# Shaping a nanobody to the helical face of a DUF86 protein

A tryptophan, with a glutamate as its next neighbor, marks a largely helical patch on a bacterial DUF86 domain-containing protein. This patch is the target for a nanobody, which is altered here by one or two mutations at a time. Nothing has been measured at the bench: the structures and all changes in binding are computed.

Target sequence: MSENRLPDYLDHIQQAATDVRSFVEGMAKDDFLADKRTQQAVIMSLIVIGEAATKVMDGYVEFTQAHADVPWRSMRNMRNRMAHGYFDINLDVVWETVQEWLPALLQQLPAVRQDADDEDRNDNCERGISDDC

Starting nanobody: QVQLVESGGGLVQPGGSLRLSCVASGFTVSLYFMNWFRQAPGKEREFVAGVLSGGRTTYYADSVKGRFTVSRDDAKNTVYLQMNSLKPEDTGVYYCKRLDPDRQKSLWGQGTQVTVSS

Residues are numbered sequentially along each chain, without an antibody numbering scheme. Each trial is made from, and compared with, the current lead, which at first is the starting nanobody.

In the starting model, the target's Glu100 lies against the nanobody's Phe33 and Phe37 and accepts a hydrogen bond from its Asn35. Phe33 also meets target Trp101 and Ala104. From CDR3, Lys97 forms salt bridges with target Glu96 and Glu100, while CDR2 runs along target Pro103, Ala104, Gln107 and Gln108.

## CDR3 beside the target's Glu96

Trial 1, L99N, is predicted to be deleterious. In the lead, this CDR3 leucine rests against target Glu96 and Trp101, whereas the asparagine variant gives no reliable model of the complex. A shorter, polar side chain probably makes a poor substitute for leucine's hydrocarbon surface.

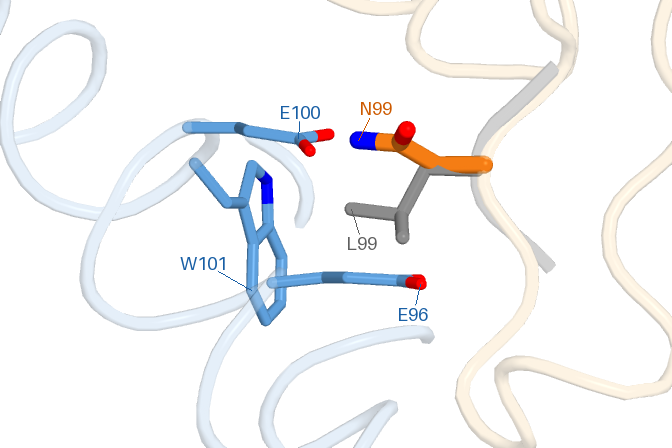
L99N laid onto the earlier design's pose near target Glu96, Glu100 and Trp101, with the old side chain gray, the new one orange and target residues blue. The close-ups each come from a single predicted structure, whose polar contacts are dashed; the text follows the consensus of the predictions, so the two can differ.

With L99F in trial 2, predicted affinity decreases. Phenylalanine keeps the position nonpolar, yet again no dependable pose emerges. Hydrophobicity alone seems insufficient, and a rigid ring may not fit where leucine does. Leu99 stays.

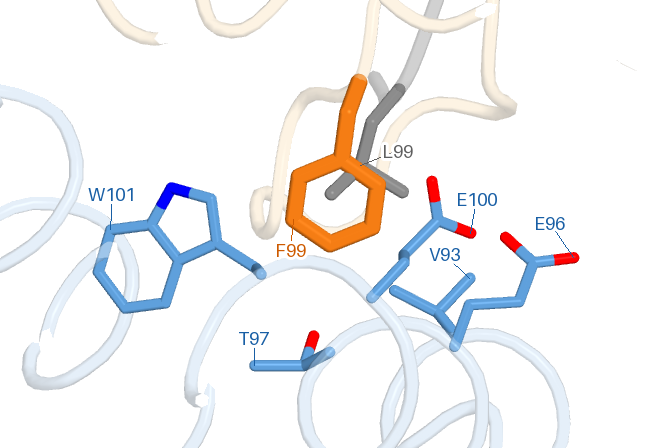
L99F among target Val93, Glu96, Thr97, Glu100 and Trp101.

## The CDR2 and CDR3 sides of the site

Trial 3 makes Y59N in CDR2 and is predicted to be neutral. Tyrosine lies on target Pro103 and Ala104, while asparagine only grazes Gln107. The nanobody also loses Phe33's contact with Ala104 and the hydrogen bond from the Thr58 backbone to Gln107. These losses cost surprisingly little, but the mutation brings no gain and is not kept.

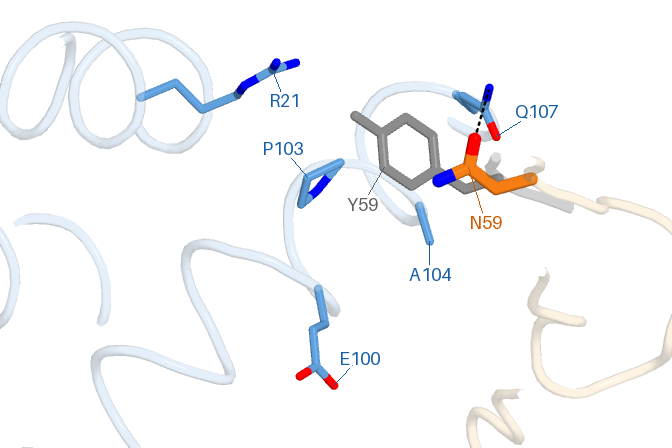
Y59N near target Pro103, Ala104 and Gln107.

The pair S53G and S106R, in trial 4, is predicted to be tolerated, with no clear gain. CDR2 position 53 is at the fringe of target Asp69 with either residue. In CDR3, arginine replaces serine's hydrogen bond to target Glu96 with packing and a salt bridge. Nearby contacts shuffle, with the nanobody's Leu99 trading Trp101 for Glu100. An added charge pair need not help, since both partners must give up some water to form it. The lead is unchanged.

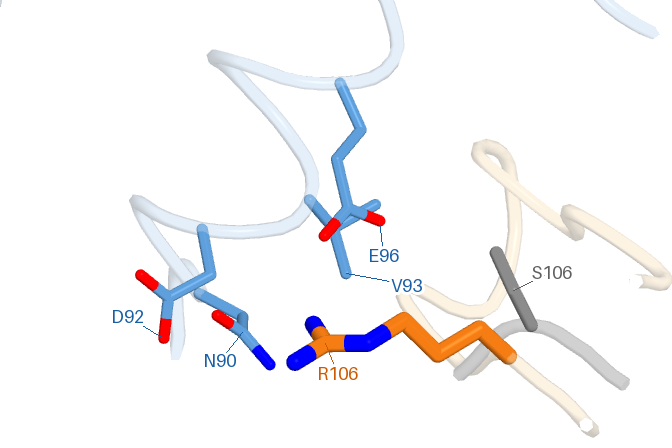
S106R with target Asn90, Asp92, Val93 and Glu96.

In trial 5, D102H is computed to be unfavorable. The CDR3 aspartate hydrogen bonds to target Arg81 through its backbone, and the histidine variant cannot be placed with confidence. Any residue could supply that backbone, so the loss may reflect the missing negative charge near an arginine, or the bulk of the ring. Asp102 is retained.

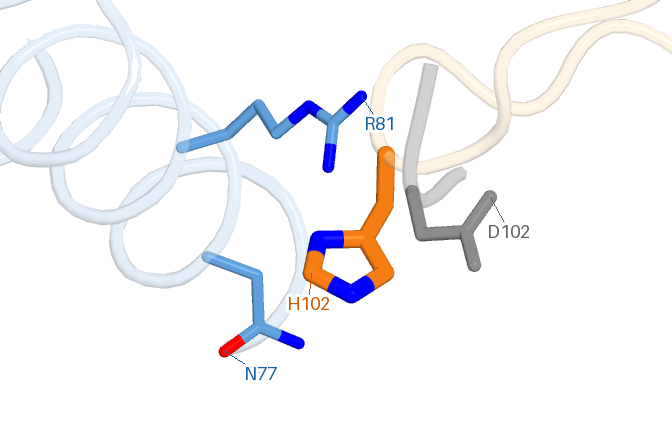
D102H beside target Asn77 and Arg81.

Trial 6 combines S53N with P101N, and the modelled interaction gets weaker. The nanobody's Ser53 only brushes target Asp69 and Pro71, and its Pro101 has no persistent partner. The variant has no trustworthy pose, so contacts offer no explanation, and neither mutation can be singled out. Both are dropped.

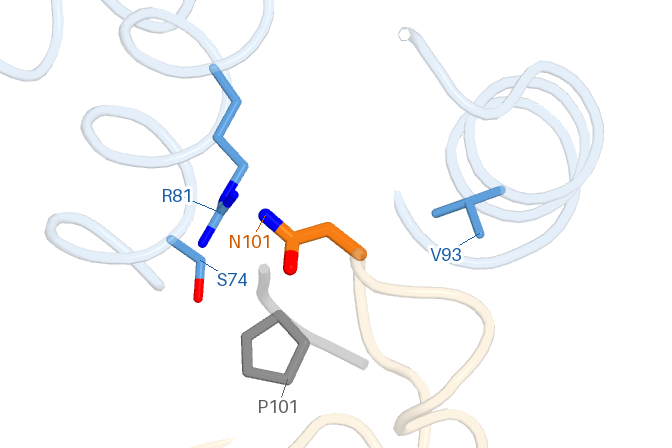
P101N laid onto the earlier design's pose, with target Ser74, Arg81 and Val93.

Trial 7 combines Y59H with P101V, and predicted affinity increases greatly. Histidine keeps tyrosine's packing on target Pro103 and Ala104 and adds a hydrogen bond to Gln107. Valine, where proline made no lasting contact, settles on target Met78 and Trp101, nonpolar partners well suited to its methyl groups.

The rest of CDR3 adjusts: Asp102 engages target Ser74, Gln104 gives up Asn90 for Val93, and Leu99 leaves Trp101. Removing proline may free the loop to lie differently, although this trial cannot divide the credit between the mutations. The double mutant becomes the current lead.

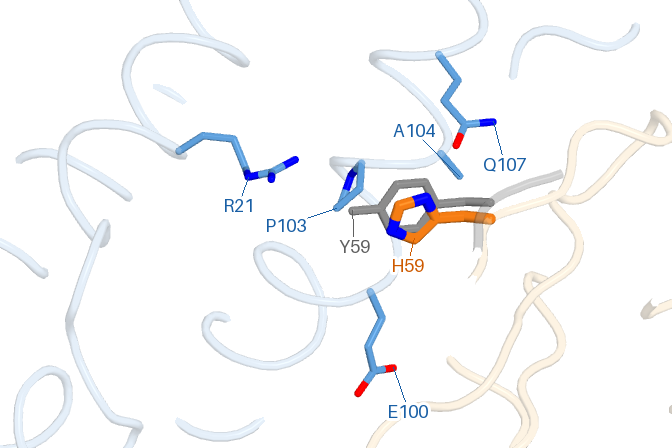
Y59H with target Glu100, Pro103, Ala104 and Gln107.

## Polar surroundings of CDR3

L99D, in trial 8, is predicted to be severely damaging. The lead's leucine packs against target Glu96, and with aspartate no credible pose is found. The mutation removes nonpolar surface and puts a negative charge near target Glu96 and Glu100, where repulsion is likely. It is rejected.

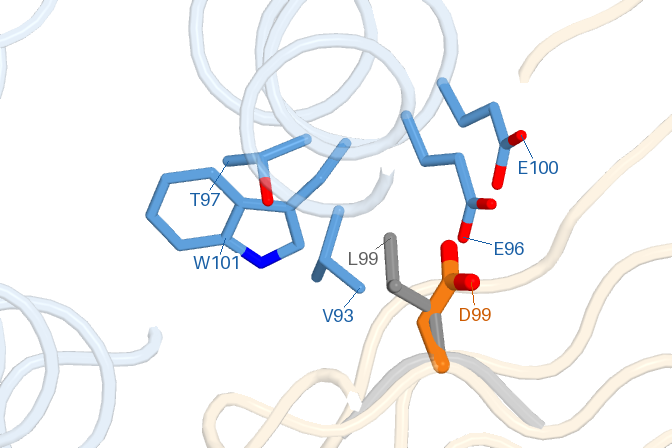
L99D laid onto the earlier design's pose, near target Glu96, Glu100 and Trp101.

Trial 9, D102E, is predicted to be beneficial. Both acids lie against target Ser74 and Asn77 and hydrogen bond to them, so the partners are unchanged. Elsewhere, the nanobody's Leu52 gains contact with target Gln108, and its Gln104 bonds to the backbone of target Val94. Glutamate's extra methylene may let the loop hold its polar contacts with less strain. Glu102 joins the lead.

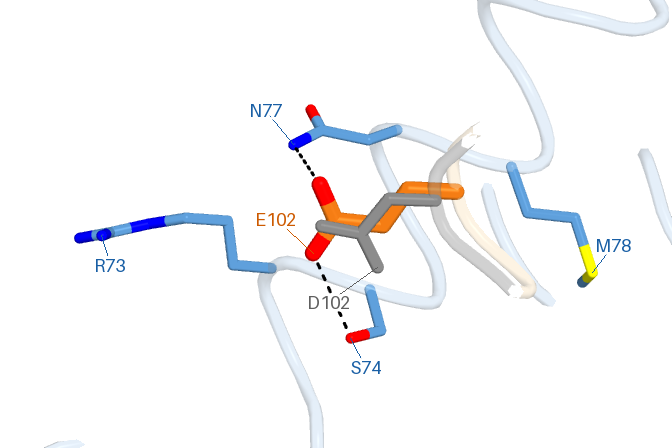
D102E with target Arg73, Ser74, Asn77 and Met78.

## CDR2 from the target's Trp101 to the rim

The modelled interaction gets stronger with L52M in trial 10. Leucine touches target Ala104 and Gln108, while methionine reaches a nonpolar cluster of Pro71, Trp101, Ala104 and Leu105. Its longer, unbranched chain plausibly follows this surface more closely. Framework Phe47 also comes against target Glu100. Met52 is carried forward.

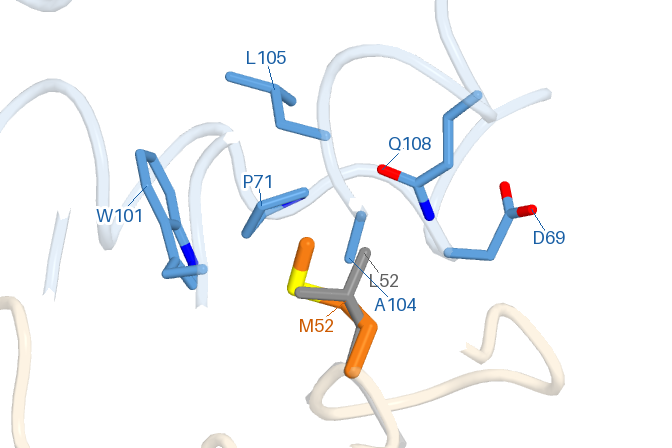
L52M with target Pro71, Trp101, Ala104, Leu105 and Gln108.

In trial 11, M52L together with R103N lowers predicted affinity. The restored leucine meets target Pro71, Trp101 and Ala104 but misses Leu105. In CDR3, Asn103 makes a backbone hydrogen bond to target Arg81, which the arginine it replaces scarcely reached. However, the nanobody's Glu102 loses Ser74 and its Phe47 loses Glu100. The result agrees with trial 10 in favoring methionine, but the effect of R103N alone is unknown. Neither mutation is kept.

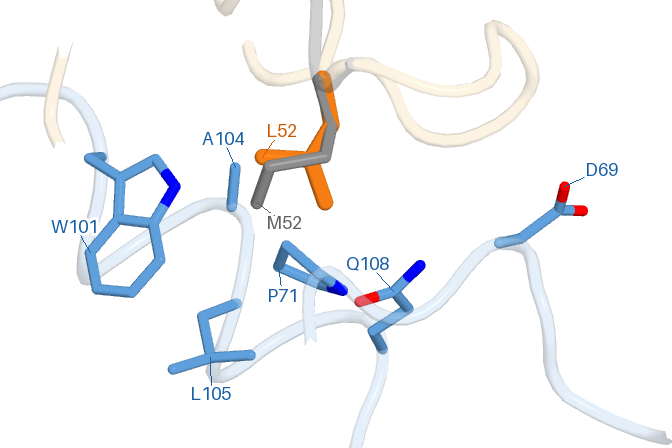
M52L with target Pro71, Trp101, Ala104 and Leu105.

Predicted affinity holds steady with T58S in trial 12. This CDR2 residue bonds to target Gln107 through its backbone, which serine does equally well. The lost methyl group appears dispensable, and the lead keeps threonine.

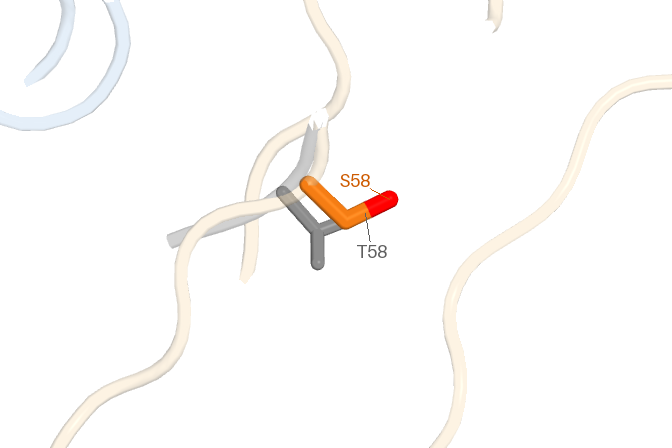
T58S, with no target residue close enough to be drawn.

Trial 13, G54T, is computed to be neutral. Glycine is only just within reach of target Asp69, whereas threonine packs against it and hydrogen bonds to its backbone. At the rim, such a bond may merely replace one to water. The mutation is not adopted.

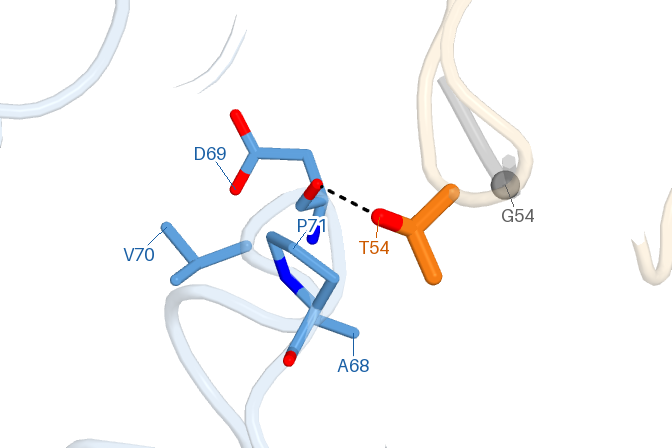
G54T beside target Ala68, Asp69, Val70 and Pro71.

G54Y, in trial 14, likewise leaves the modelled interaction about as strong as before. The tyrosine only skims target Ala68 and probably points mostly into solvent. The position seems to accept bulk without rewarding it, so Gly54 remains.

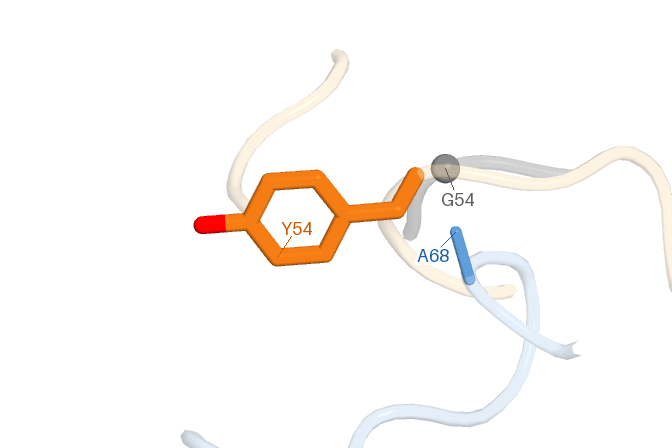
G54Y near target Ala68.

## Along the helix from the target's Glu96 to Gln107

Trial 15 pairs H59Y with L99W, and predicted affinity decreases sharply. In the lead, His59 contacts target Pro103, Ala104 and Gln107, and Leu99 contacts Glu96. The variant yields no convincing pose and is discarded. Tryptophan is the likelier cause, since the starting nanobody accommodates Tyr59 and phenylalanine at 99 was unfavorable, but the two are not separated here.

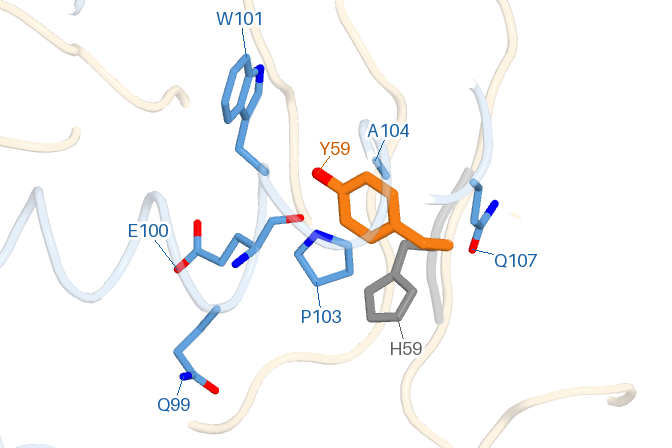
H59Y laid onto the earlier design's pose, near target Pro103, Ala104 and Gln107.

In trial 16, L99I is computed to be strongly unfavorable. Isoleucine still lies on target Glu96, but the nanobody's Phe47 loses Glu100 and its Gln104 loses Met82. These changes only partly explain so large an effect. Isoleucine matches leucine in size but branches closer to the backbone, which may disturb how CDR3 sits. Leucine is kept.

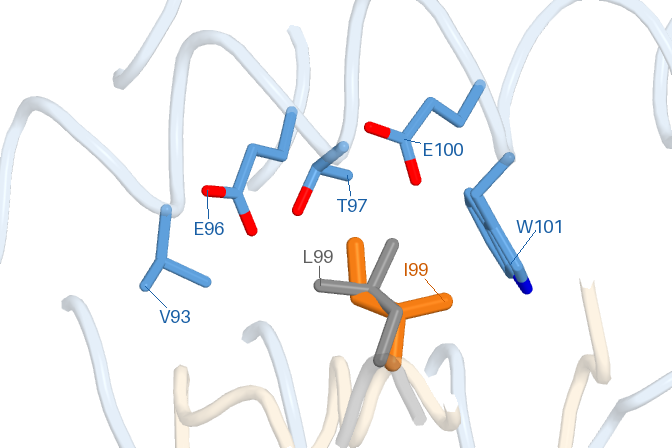
L99I among target Val93, Glu96, Thr97, Glu100 and Trp101.

H59S, in trial 17, is predicted to be tolerated, with little change. Serine gives up histidine's packing on target Pro103 and Ala104 and its hydrogen bond to Gln107, leaving only glancing contact. As in trial 3, a ring at 59 appears optional. This suggests that P101V supplied much of the gain in trial 7, though it is never tested alone. His59 stays.

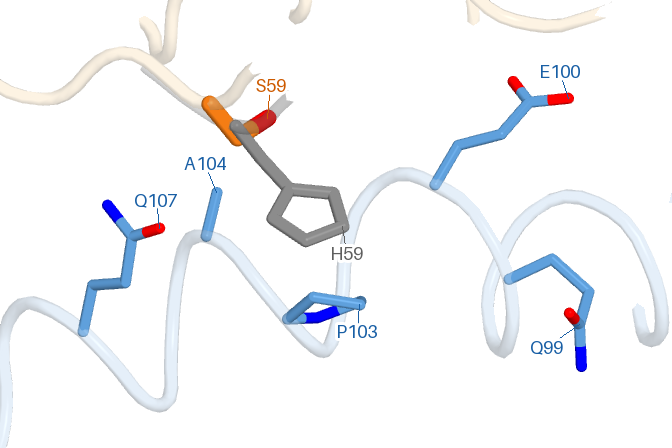
H59S near target Pro103, Ala104 and Gln107.

Trial 18, T58V, is predicted to be neutral. The backbone hydrogen bond to target Gln107 survives the exchange of a hydroxyl for a methyl, as expected if the side chain plays little part. The lead is unchanged.

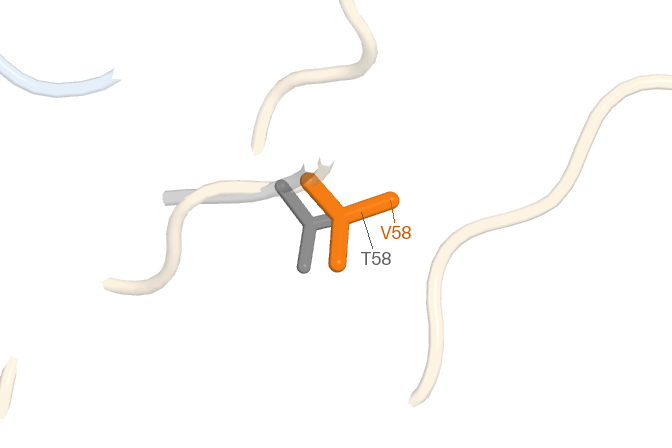
T58V, with no target residue near enough to be shown.

## The interface as a whole

The best design is the lead from trial 10, carrying L52M, Y59H, P101V and D102E. Its predicted affinity is much greater than that of the starting nanobody, and its interface is modelled with confidence.

Final nanobody: QVQLVESGGGLVQPGGSLRLSCVASGFTVSLYFMNWFRQAPGKEREFVAGVMSGGRTTHYADSVKGRFTVSRDDAKNTVYLQMNSLKPEDTGVYYCKRLDVERQKSLWGQGTQVTVSS

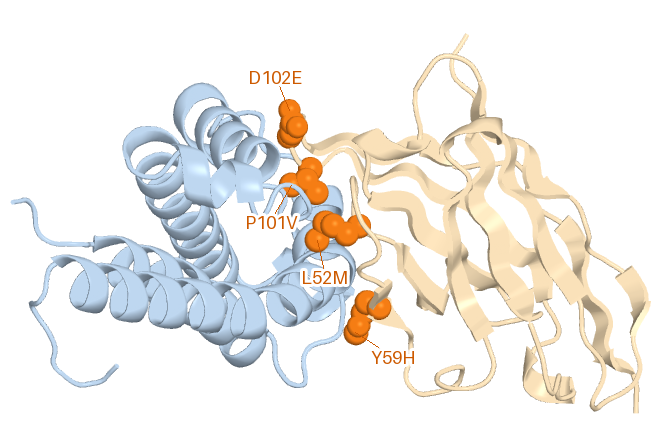
The whole final complex, with the target pale blue, the nanobody pale orange and the side chains that differ from the start as orange spheres.

The predictions favor nonpolar cover around the target's Trp101. Nanobody position 52 does best with a flexible methionine that also reaches target Pro71, Ala104 and Leu105, and the best design has a compact valine at 101 against target Met78 and Trp101. Position 99 favors leucine specifically, while position 102 prefers glutamate, which hydrogen bonds to target Ser74 and Asn77.

The target's Glu96 and Glu100 are held by the nanobody's Lys97, Asn35 and Ser106, with Phe33, Phe37 and Phe47 packed around Glu100. The nanobody's Gln104 meets target Met82, Val93, Val94 and Thr97, and its Thr57 bonds to Gln108. Of these nanobody residues only Ser106 is varied, so the case for the others rests on modelled contacts alone.

Nanobody positions 54, 58 and 59 accept varied side chains with little computed effect, so extra contacts there promise little. The changes the predictions most clearly disfavor are histidine at 102 and a polar, acidic, aromatic or β-branched replacement for Leu99.